Interviewer: The target is the bacterial Sugar fermentation stimulation protein C-terminal domain-containing protein.

Target sequence: MRELLCRGKNCTLVENGIALFPDAVTARGLKHLVDFQQEIKGGHRAVMFYLIQRMDAEVFSPADMIDSAYSMELRKAVDNGLEILAYDVYLDLNKIYLNRKLPVRL

Starting nanobody, numbered sequentially along the chain: QVQLVESGGGSVQAGGSLRLSCAASGSTYSILAMGWFRQAPGKEREGVAALLVVDGTPYYANSVKGRFTVSLDNAKNTVYLQMNSLKPEDTALYYCAAVVLTPPIRPPQIEYNYWGQGTQVTVSA

A model of the two together, with the target as the first chain:
């Protein structure tokens, strides 16, 4: 049975209007990308959802200068079928409010 | 699928403390936020405390600020609610809830879509 697998990542780093993930080297994040690629190979759909908790970003990109291994693996994962969504958001006690969808620049 | 199991409820006298736990299992990597809600008899369910899983940023109802602390152990996928300086009006059934990402994403919001069974907190005068 084909399944849809989703994982969220919080993004609070913005430089020059660019939301960037991660803000530090992330072995866990890298493993998630590798695992998703195996699931896609198995016939599943996978989505990475970037929650941008800033309102001053115009675009989302992986943070090449902070974690080049993550950035390379993200690009590889997308080439292999990973879907990416990025939204700027705000939260209250009861809900996560999606403001707008941001373009993704790999 | 996500399952949420609360524990730690009980009876205490006013001024006392309790610590609630909520263990999440199943497809836990899809959890965006976890929170605590409560419902007293004859009242609507209300949010008490919540946090965004990825960075631990907490949110509190005004009625509990300074008394309650929400926290997360990512390794155990467990959220805690430390409740200090308890008052009789804190008496309620306390629910753990999670916002689990389930595409398609539907603006303008994503809501708590998984809920525990609840754990009773009773505070006597």
């Amino acid at each position: 049975m084909r399944e849809l697998l989703c994982r969220g990542k919080n993004c609070t780093l913005v430089e020059n209007g660019i939301a960037l993930f991660p803000d530090a080297v992330t072995a866990r994040g890298l493993k998630h990308l590798v695992d998703f690629q195996q699931e896609i190979k198995g016939g599943h759909r996978a989505v990475m959802f970037y929650l941008i908790q800033r309102m001053d970003a115009e675009v989302f990109s992986p943070a090449d200068m902070i974690d080049s291994a993550y950035s390379m693996e993200l690009r590889k994962a997308v080439d292999n079928g990973l879907e990416i969504l990025a939204y700027d958001v705000y939260l209250d006690l009861n809900k996560i409010y999606l403001n707008r969808k941001l373009p993704v620049r790999l | 699928q996500v399952q949420l199991v609360e524990s730690g409820g009980g009876s205490v006298q006013a001024g006392g403390s309790l610590r609630l736990s909520c263990a999440a299992s199943g497809s836990t990597y899809s959890i965006l936020a976890m929170g605590w809600f409560r419902q007293a008899p004859g009242k609507e369910r209300e949010g008490v405390a919540a946090l965004l899983v990825v960075d631990g940023t907490p949110y509190y109802a005004n009625s509990v600020k300074g008394r309650f602390t929400v926290s997360l152990d990512n390794a155990k996928n467990t959220v805690y609610l430390q409740m200090n300086s308890l008052k009789p009006e804190d008496t309620a059934l306390y629910y753990c809830a999670a916002v689990v990402l389930t595409p398609p994403i539907r603006p303008p919001q994503i809501e708590y879509n998984y809920w525990g069974q609840g754990t009773q907190v009773t505070v006597s005068a």

Designer: Every structure and outcome here is computed, so effects on binding are predictions rather than measurements.

Interviewer: How does D55T, in the nanobody's CDR2, compare with the starting design?

Designer: It ranks far worse. The binder's D55 lies against the target's N10 and hydrogen-bonds to it, whereas the threonine mutant has no reliable predicted placement on the target. Threonine is uncharged and branches close to the backbone, so it may be unable to reproduce the carboxylate's geometry. The starting design remains the baseline.

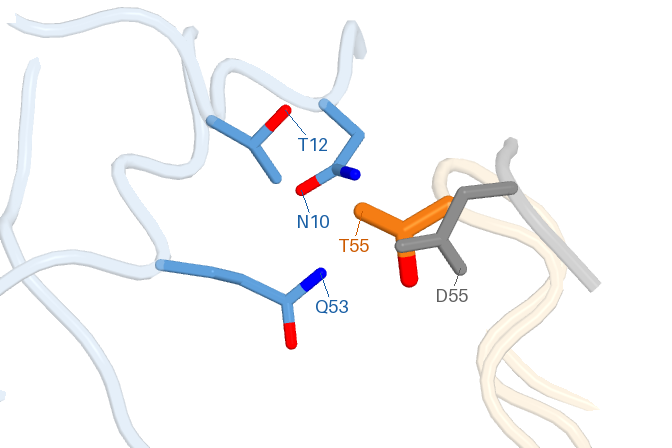
D55T laid onto the earlier design's pose near N10, T12 and Q53, with the old side chain gray, the new one orange and target residues blue. Each close-up shows one of several predicted models, with close polar atoms joined by dashes; the discussion ignores those that don't recur across predictions.

Interviewer: What about D55S at the same position?

Designer: That ranks worse, though the drop is smaller than with threonine. Serine only grazes the target's N10 and Q53, and the hydrogen bond is gone. Its hydroxyl probably lacks the reach to replace aspartate, so D55 stays.

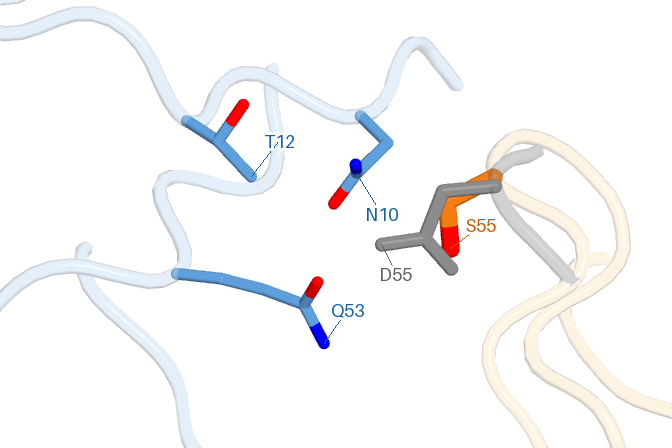
D55S with the target's N10, T12 and Q53.

Interviewer: In CDR1, what does Y29I do?

Designer: The mutant ranks better and becomes the baseline. Tyrosine rests against the target's R7, on a strand. Isoleucine keeps that contact and also meets F36, on a target helix. A compact nonpolar side chain plausibly fits well between arginine's hydrocarbon stem and the phenylalanine ring.

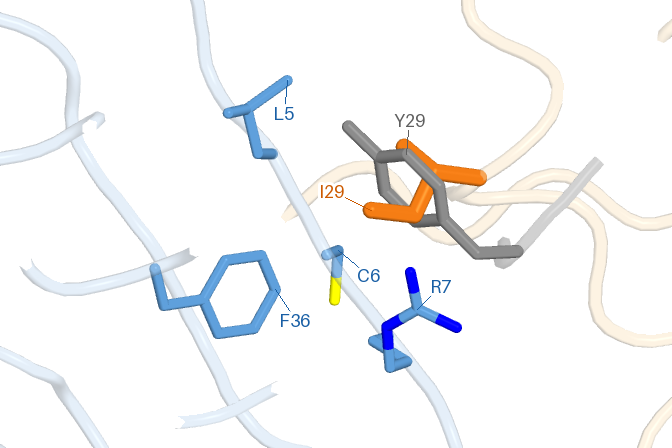
Y29I with the target's L5, C6, R7 and F36.

Interviewer: With I29 in place, how does I105Y in CDR3 fare?

Designer: Far worse than the baseline. The binder's I105 nestles against the target's aromatic F49 and Y87, while tyrosine leaves both and lies against L98. Elsewhere, the binder's V54 picks up the target's K9, evidently without making up the loss. I infer that the larger ring, with its polar tip, cannot occupy the spot that isoleucine fills.

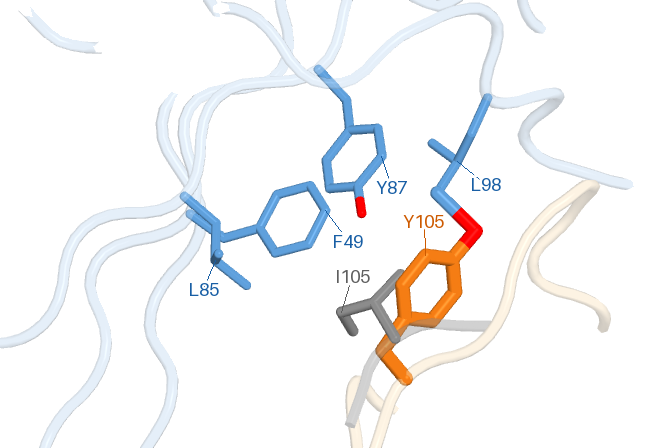
I105Y with the target's F49, L85, Y87 and L98.

Interviewer: And P103K, in the same loop?

Designer: It ranks far worse. The binder's proline sits on L4 and C6, a nonpolar stretch of target strand. With lysine, the prediction settles on no dependable arrangement of the complex. Lysine brings a charge to that greasy surface and removes the ring that restrains the loop, and either could be responsible.

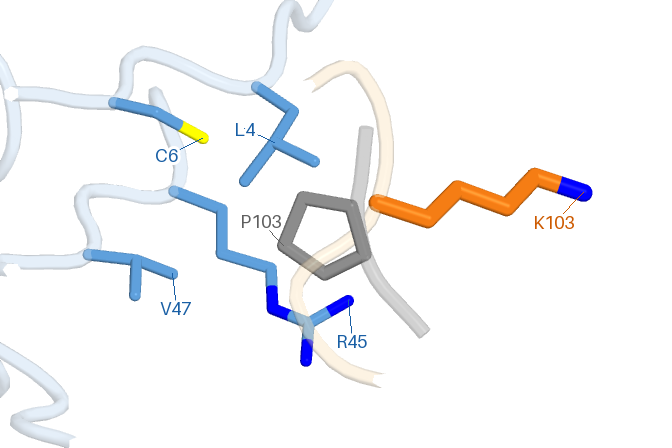
P103K with the target's L4, C6, R45 and V47.

Interviewer: Back in CDR2, what comes of D55R?

Designer: This mutant ranks far worse. The baseline's D55 hydrogen-bonds to the target's N10, and the arginine version cannot be placed with confidence. Arginine reverses the charge and adds considerable length. Taken with threonine and serine, it suggests that the site favors aspartate's particular combination of size and hydrogen-bond acceptors.

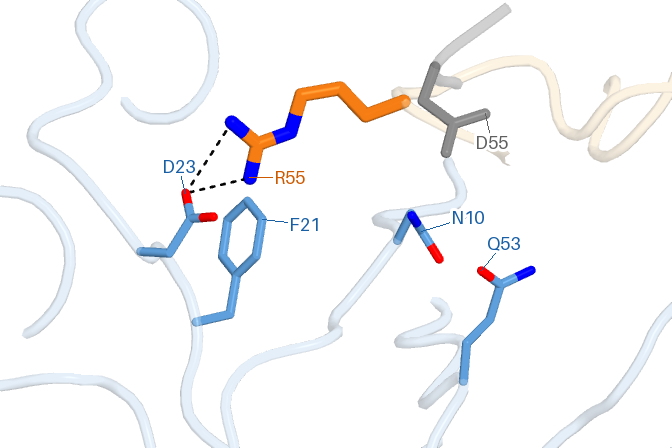
D55R with the target's N10, F21, D23 and Q53.

Interviewer: What happens with I110A in CDR3?

Designer: The ranking is far worse. The binder's I110 forms a backbone-to-backbone hydrogen bond with the target's I96, and its side chain leans on L98. The alanine mutant's position on the target is uncertain. Alanine has the same backbone groups, so the likelier cause is the missing nonpolar bulk, which may hold this segment against the target strand.

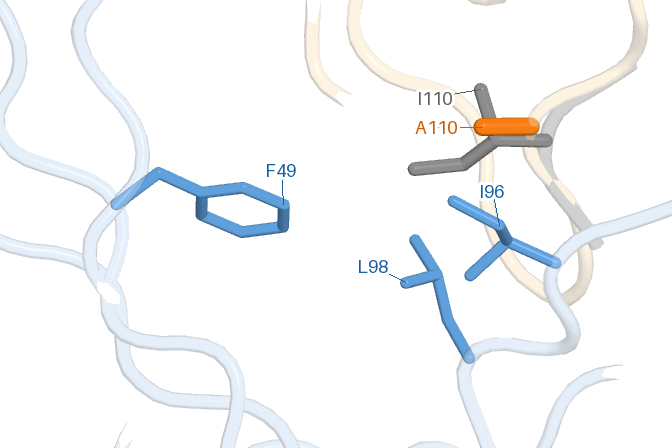
I110A with the target's F49, I96 and L98.

Interviewer: How about Y112H, further along CDR3?

Designer: Histidine ranks far worse there. The binder's tyrosine lies against N94, in a target loop, and the mutant yields no trustworthy model of the complex. Histidine is also aromatic, but smaller and more polar, so it may offer too little flat surface. The contact with N94 hardly explains so large a drop on its own.

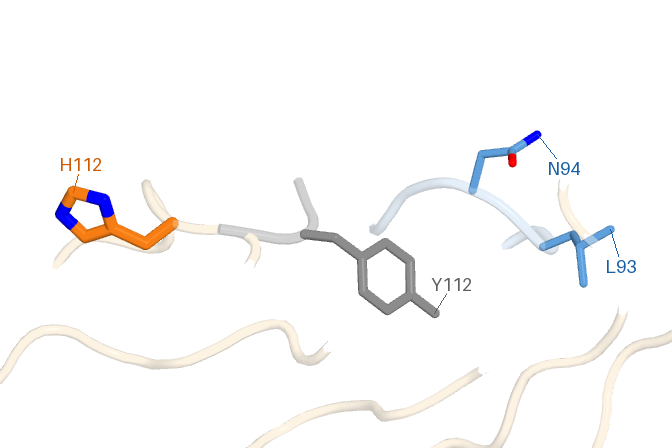
Y112H laid onto the earlier design's pose, with the target's L93 and N94.

Interviewer: Where does Q109R, also in CDR3, land?

Designer: It comes out far worse. The binder's glutamine touches the target's K95 and Y97. Arginine touches both too, but puts a positive charge close to that of K95, and the binder's E111 loses its salt bridge to that lysine. A new contact between the binder's V54 and the target's K9 does not compensate. Repulsion and the lost ion pair are the likely costs.

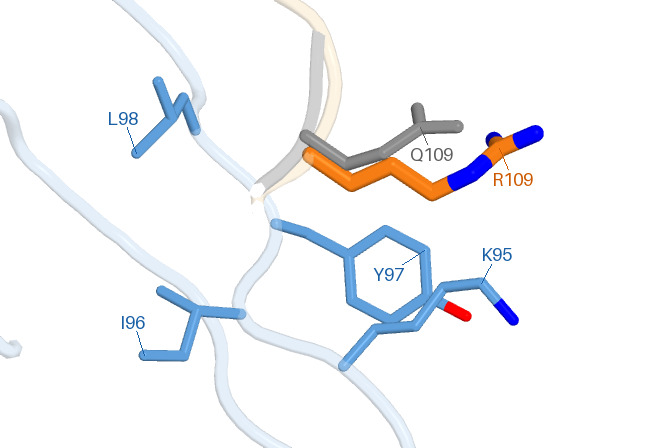
Q109R with the target's K95, I96, Y97 and L98.

Interviewer: What does its neighbor do when changed, as in P108L?

Designer: That mutant ranks far worse. The backbone of the binder's P108 hydrogen-bonds to the backbone of the target's L98, whereas leucine makes no consistent contact with the target. Proline has no amide hydrogen, so its part in that bond falls to its carbonyl. Its ring probably shapes the loop so that the carbonyl points the right way.

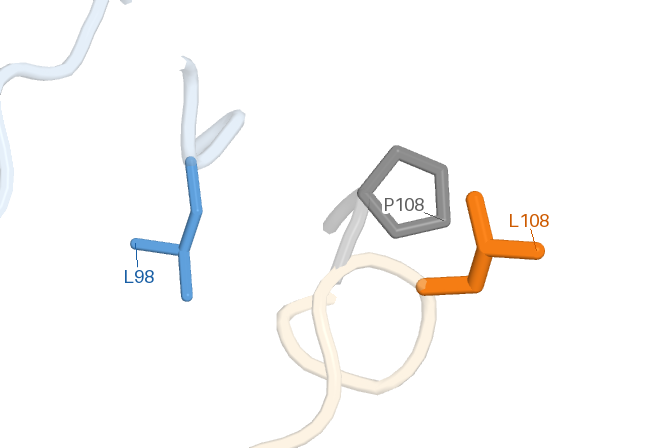
P108L with the target's L98.

Interviewer: And P108I?

Designer: Isoleucine also ranks far worse. Where proline gives a backbone bond to the target's L98, this mutant has no convincing docked arrangement. Leucine and isoleucine are both nonpolar, which supports the idea that the position depends on proline's constrained backbone more than on hydrophobicity.

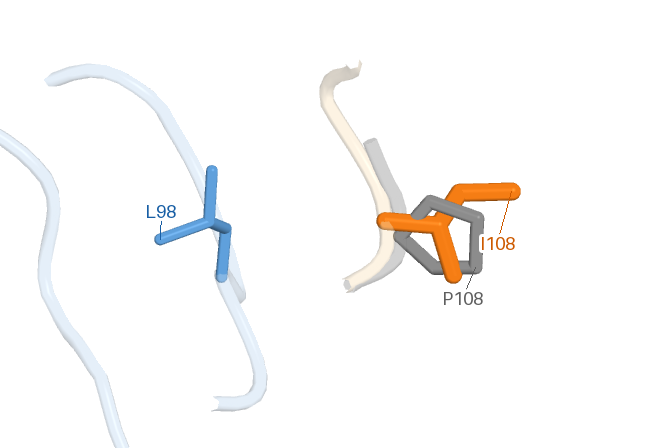
P108I with the target's L98.

Interviewer: Earlier in CDR3, what is the effect of L101S?

Designer: It ranks far worse than the baseline. The binder's leucine covers the target's C6 and F49, and with serine the prediction cannot locate the nanobody reliably. A small hydroxyl side chain would leave much of that nonpolar patch uncovered. The patch may serve as an anchor, since the binder's P103 shares C6 and its I105 shares F49.

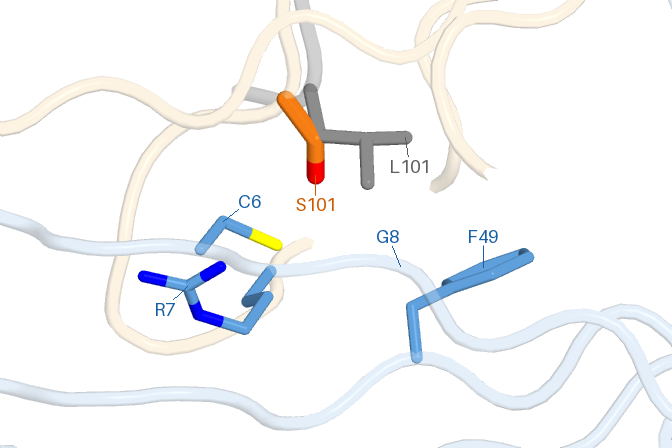
L101S laid onto the earlier design's pose, with the target's C6, R7, G8 and F49.

Interviewer: How does Y112V compare?

Designer: Far worse, and the baseline keeps its tyrosine. That residue contacts the target's N94, while the valine mutant's placement is doubtful. Neither a smaller polar ring nor a small nonpolar branch substitutes, so tyrosine's size or hydroxyl may matter. It could also support CDR3 itself, which the target contacts would not reveal.

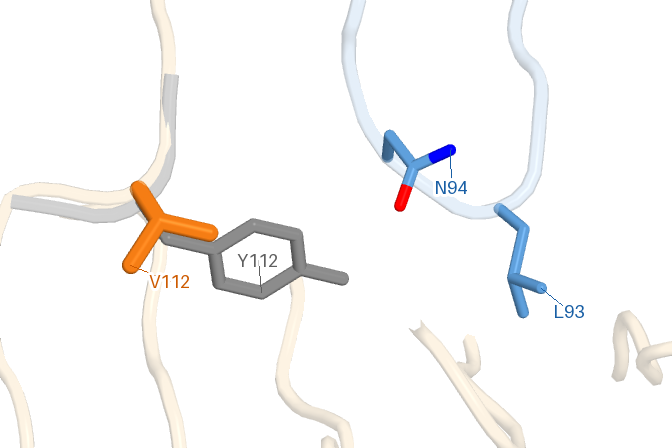
Y112V laid onto the earlier design's pose, with the target's L93 and N94.

Interviewer: What about P103Q?

Designer: Glutamine ranks far worse. Proline's fit against the target's L4 and C6 gives way to a complex with no well-defined arrangement. Glutamine is neutral, so charge alone is unlikely to explain the lysine result. Both replacements are flexible and polar, where this site appears to prefer something rigid and nonpolar.

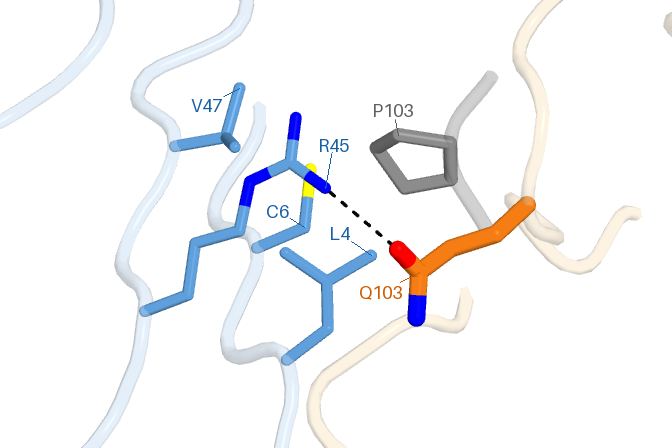
P103Q with the target's L4, C6, R45 and V47.

Interviewer: Near the start of CDR3, what does V99I give?

Designer: It ranks better, so I99 joins I29 in the baseline. Valine only brushes the target's I96, while isoleucine, one carbon larger, settles against both I96 and K95. There are losses elsewhere: the binder's Q109 leaves the target's Y97, and the binder's E111 loses its contact and salt bridge with K95. Filling the space beside I96 seems to outweigh them.

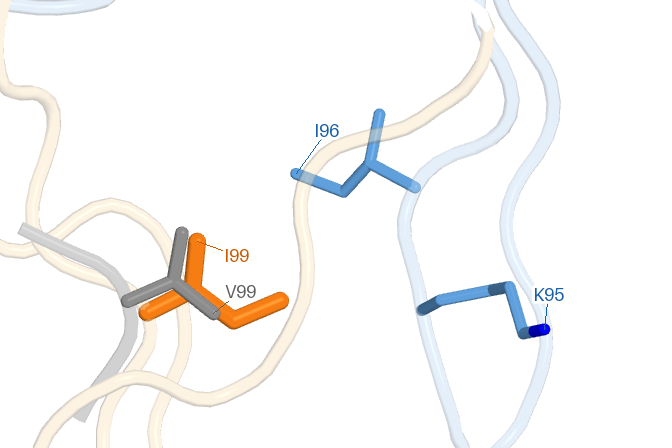
V99I with the target's K95 and I96.

Interviewer: On that baseline, how does Q109S do?

Designer: This mutant ranks better and is carried forward. Serine touches the target's K95, as glutamine does, but the binder's E111 regains its contact and salt bridge with that lysine. A small neutral side chain probably leaves room for the pair to form. That fits the arginine result, where a bulky positive neighbor comes with the loss of the same bridge.

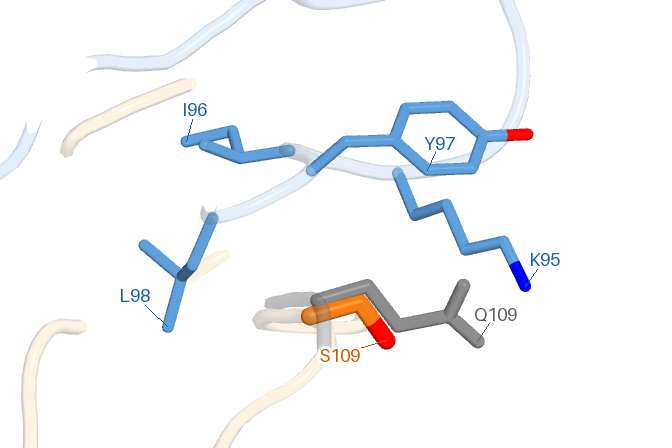
Q109S with the target's K95, I96, Y97 and L98.

Interviewer: Which design is best overall?

Designer: Y29I/V99I/Q109S, which ranks far better than the start and has a confidently predicted interface.

Its sequence is: QVQLVESGGGSVQAGGSLRLSCAASGSTISILAMGWFRQAPGKEREGVAALLVVDGTPYYANSVKGRFTVSLDNAKNTVYLQMNSLKPEDTALYYCAAIVLTPPIRPPSIEYNYWGQGTQVTVSA

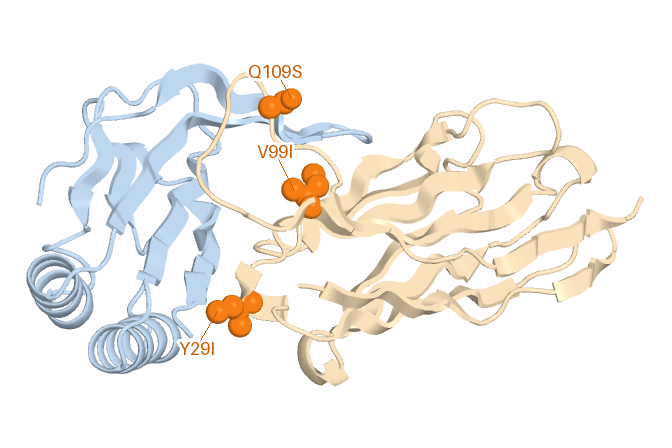
The whole final complex, with the target pale blue, the binder pale orange and the side chains that differ from the start as orange spheres.

Interviewer: What does this target want from a binder?

Designer: The predictions favor a CDR3 that covers the target's nonpolar strand surface with closely fitted side chains. The binder's L101 meets C6 and F49, P103 meets L4, C6 and V47, and I105 meets F49 and Y87. They also favor backbone pairing, from the binder's P108 to the target's L98 and from I110 to I96, with proline at the first position and nonpolar bulk at the second.

Around the target's K95, the preferred binder has isoleucine at 99, a small neutral residue at 109 and E111 available for a salt bridge, with Y112 against the neighboring N94. In CDR1, isoleucine at 29 is favored beside the target's R7, though its contact with F36 is absent from the final model. In CDR2, aspartate is favored at 55, where it ends up touching the target's N10 and hydrogen-bonding to Q53. The binder's S30, L32, L52, V54 and Y59 also contact the target, but no mutant tests them.

The predictions disfavor polar side chains at binder positions 101 and 103, a bulky ring at 105, replacing P108, shrinking I110 or Y112, giving up D55, and placing positive charge beside the target's K95.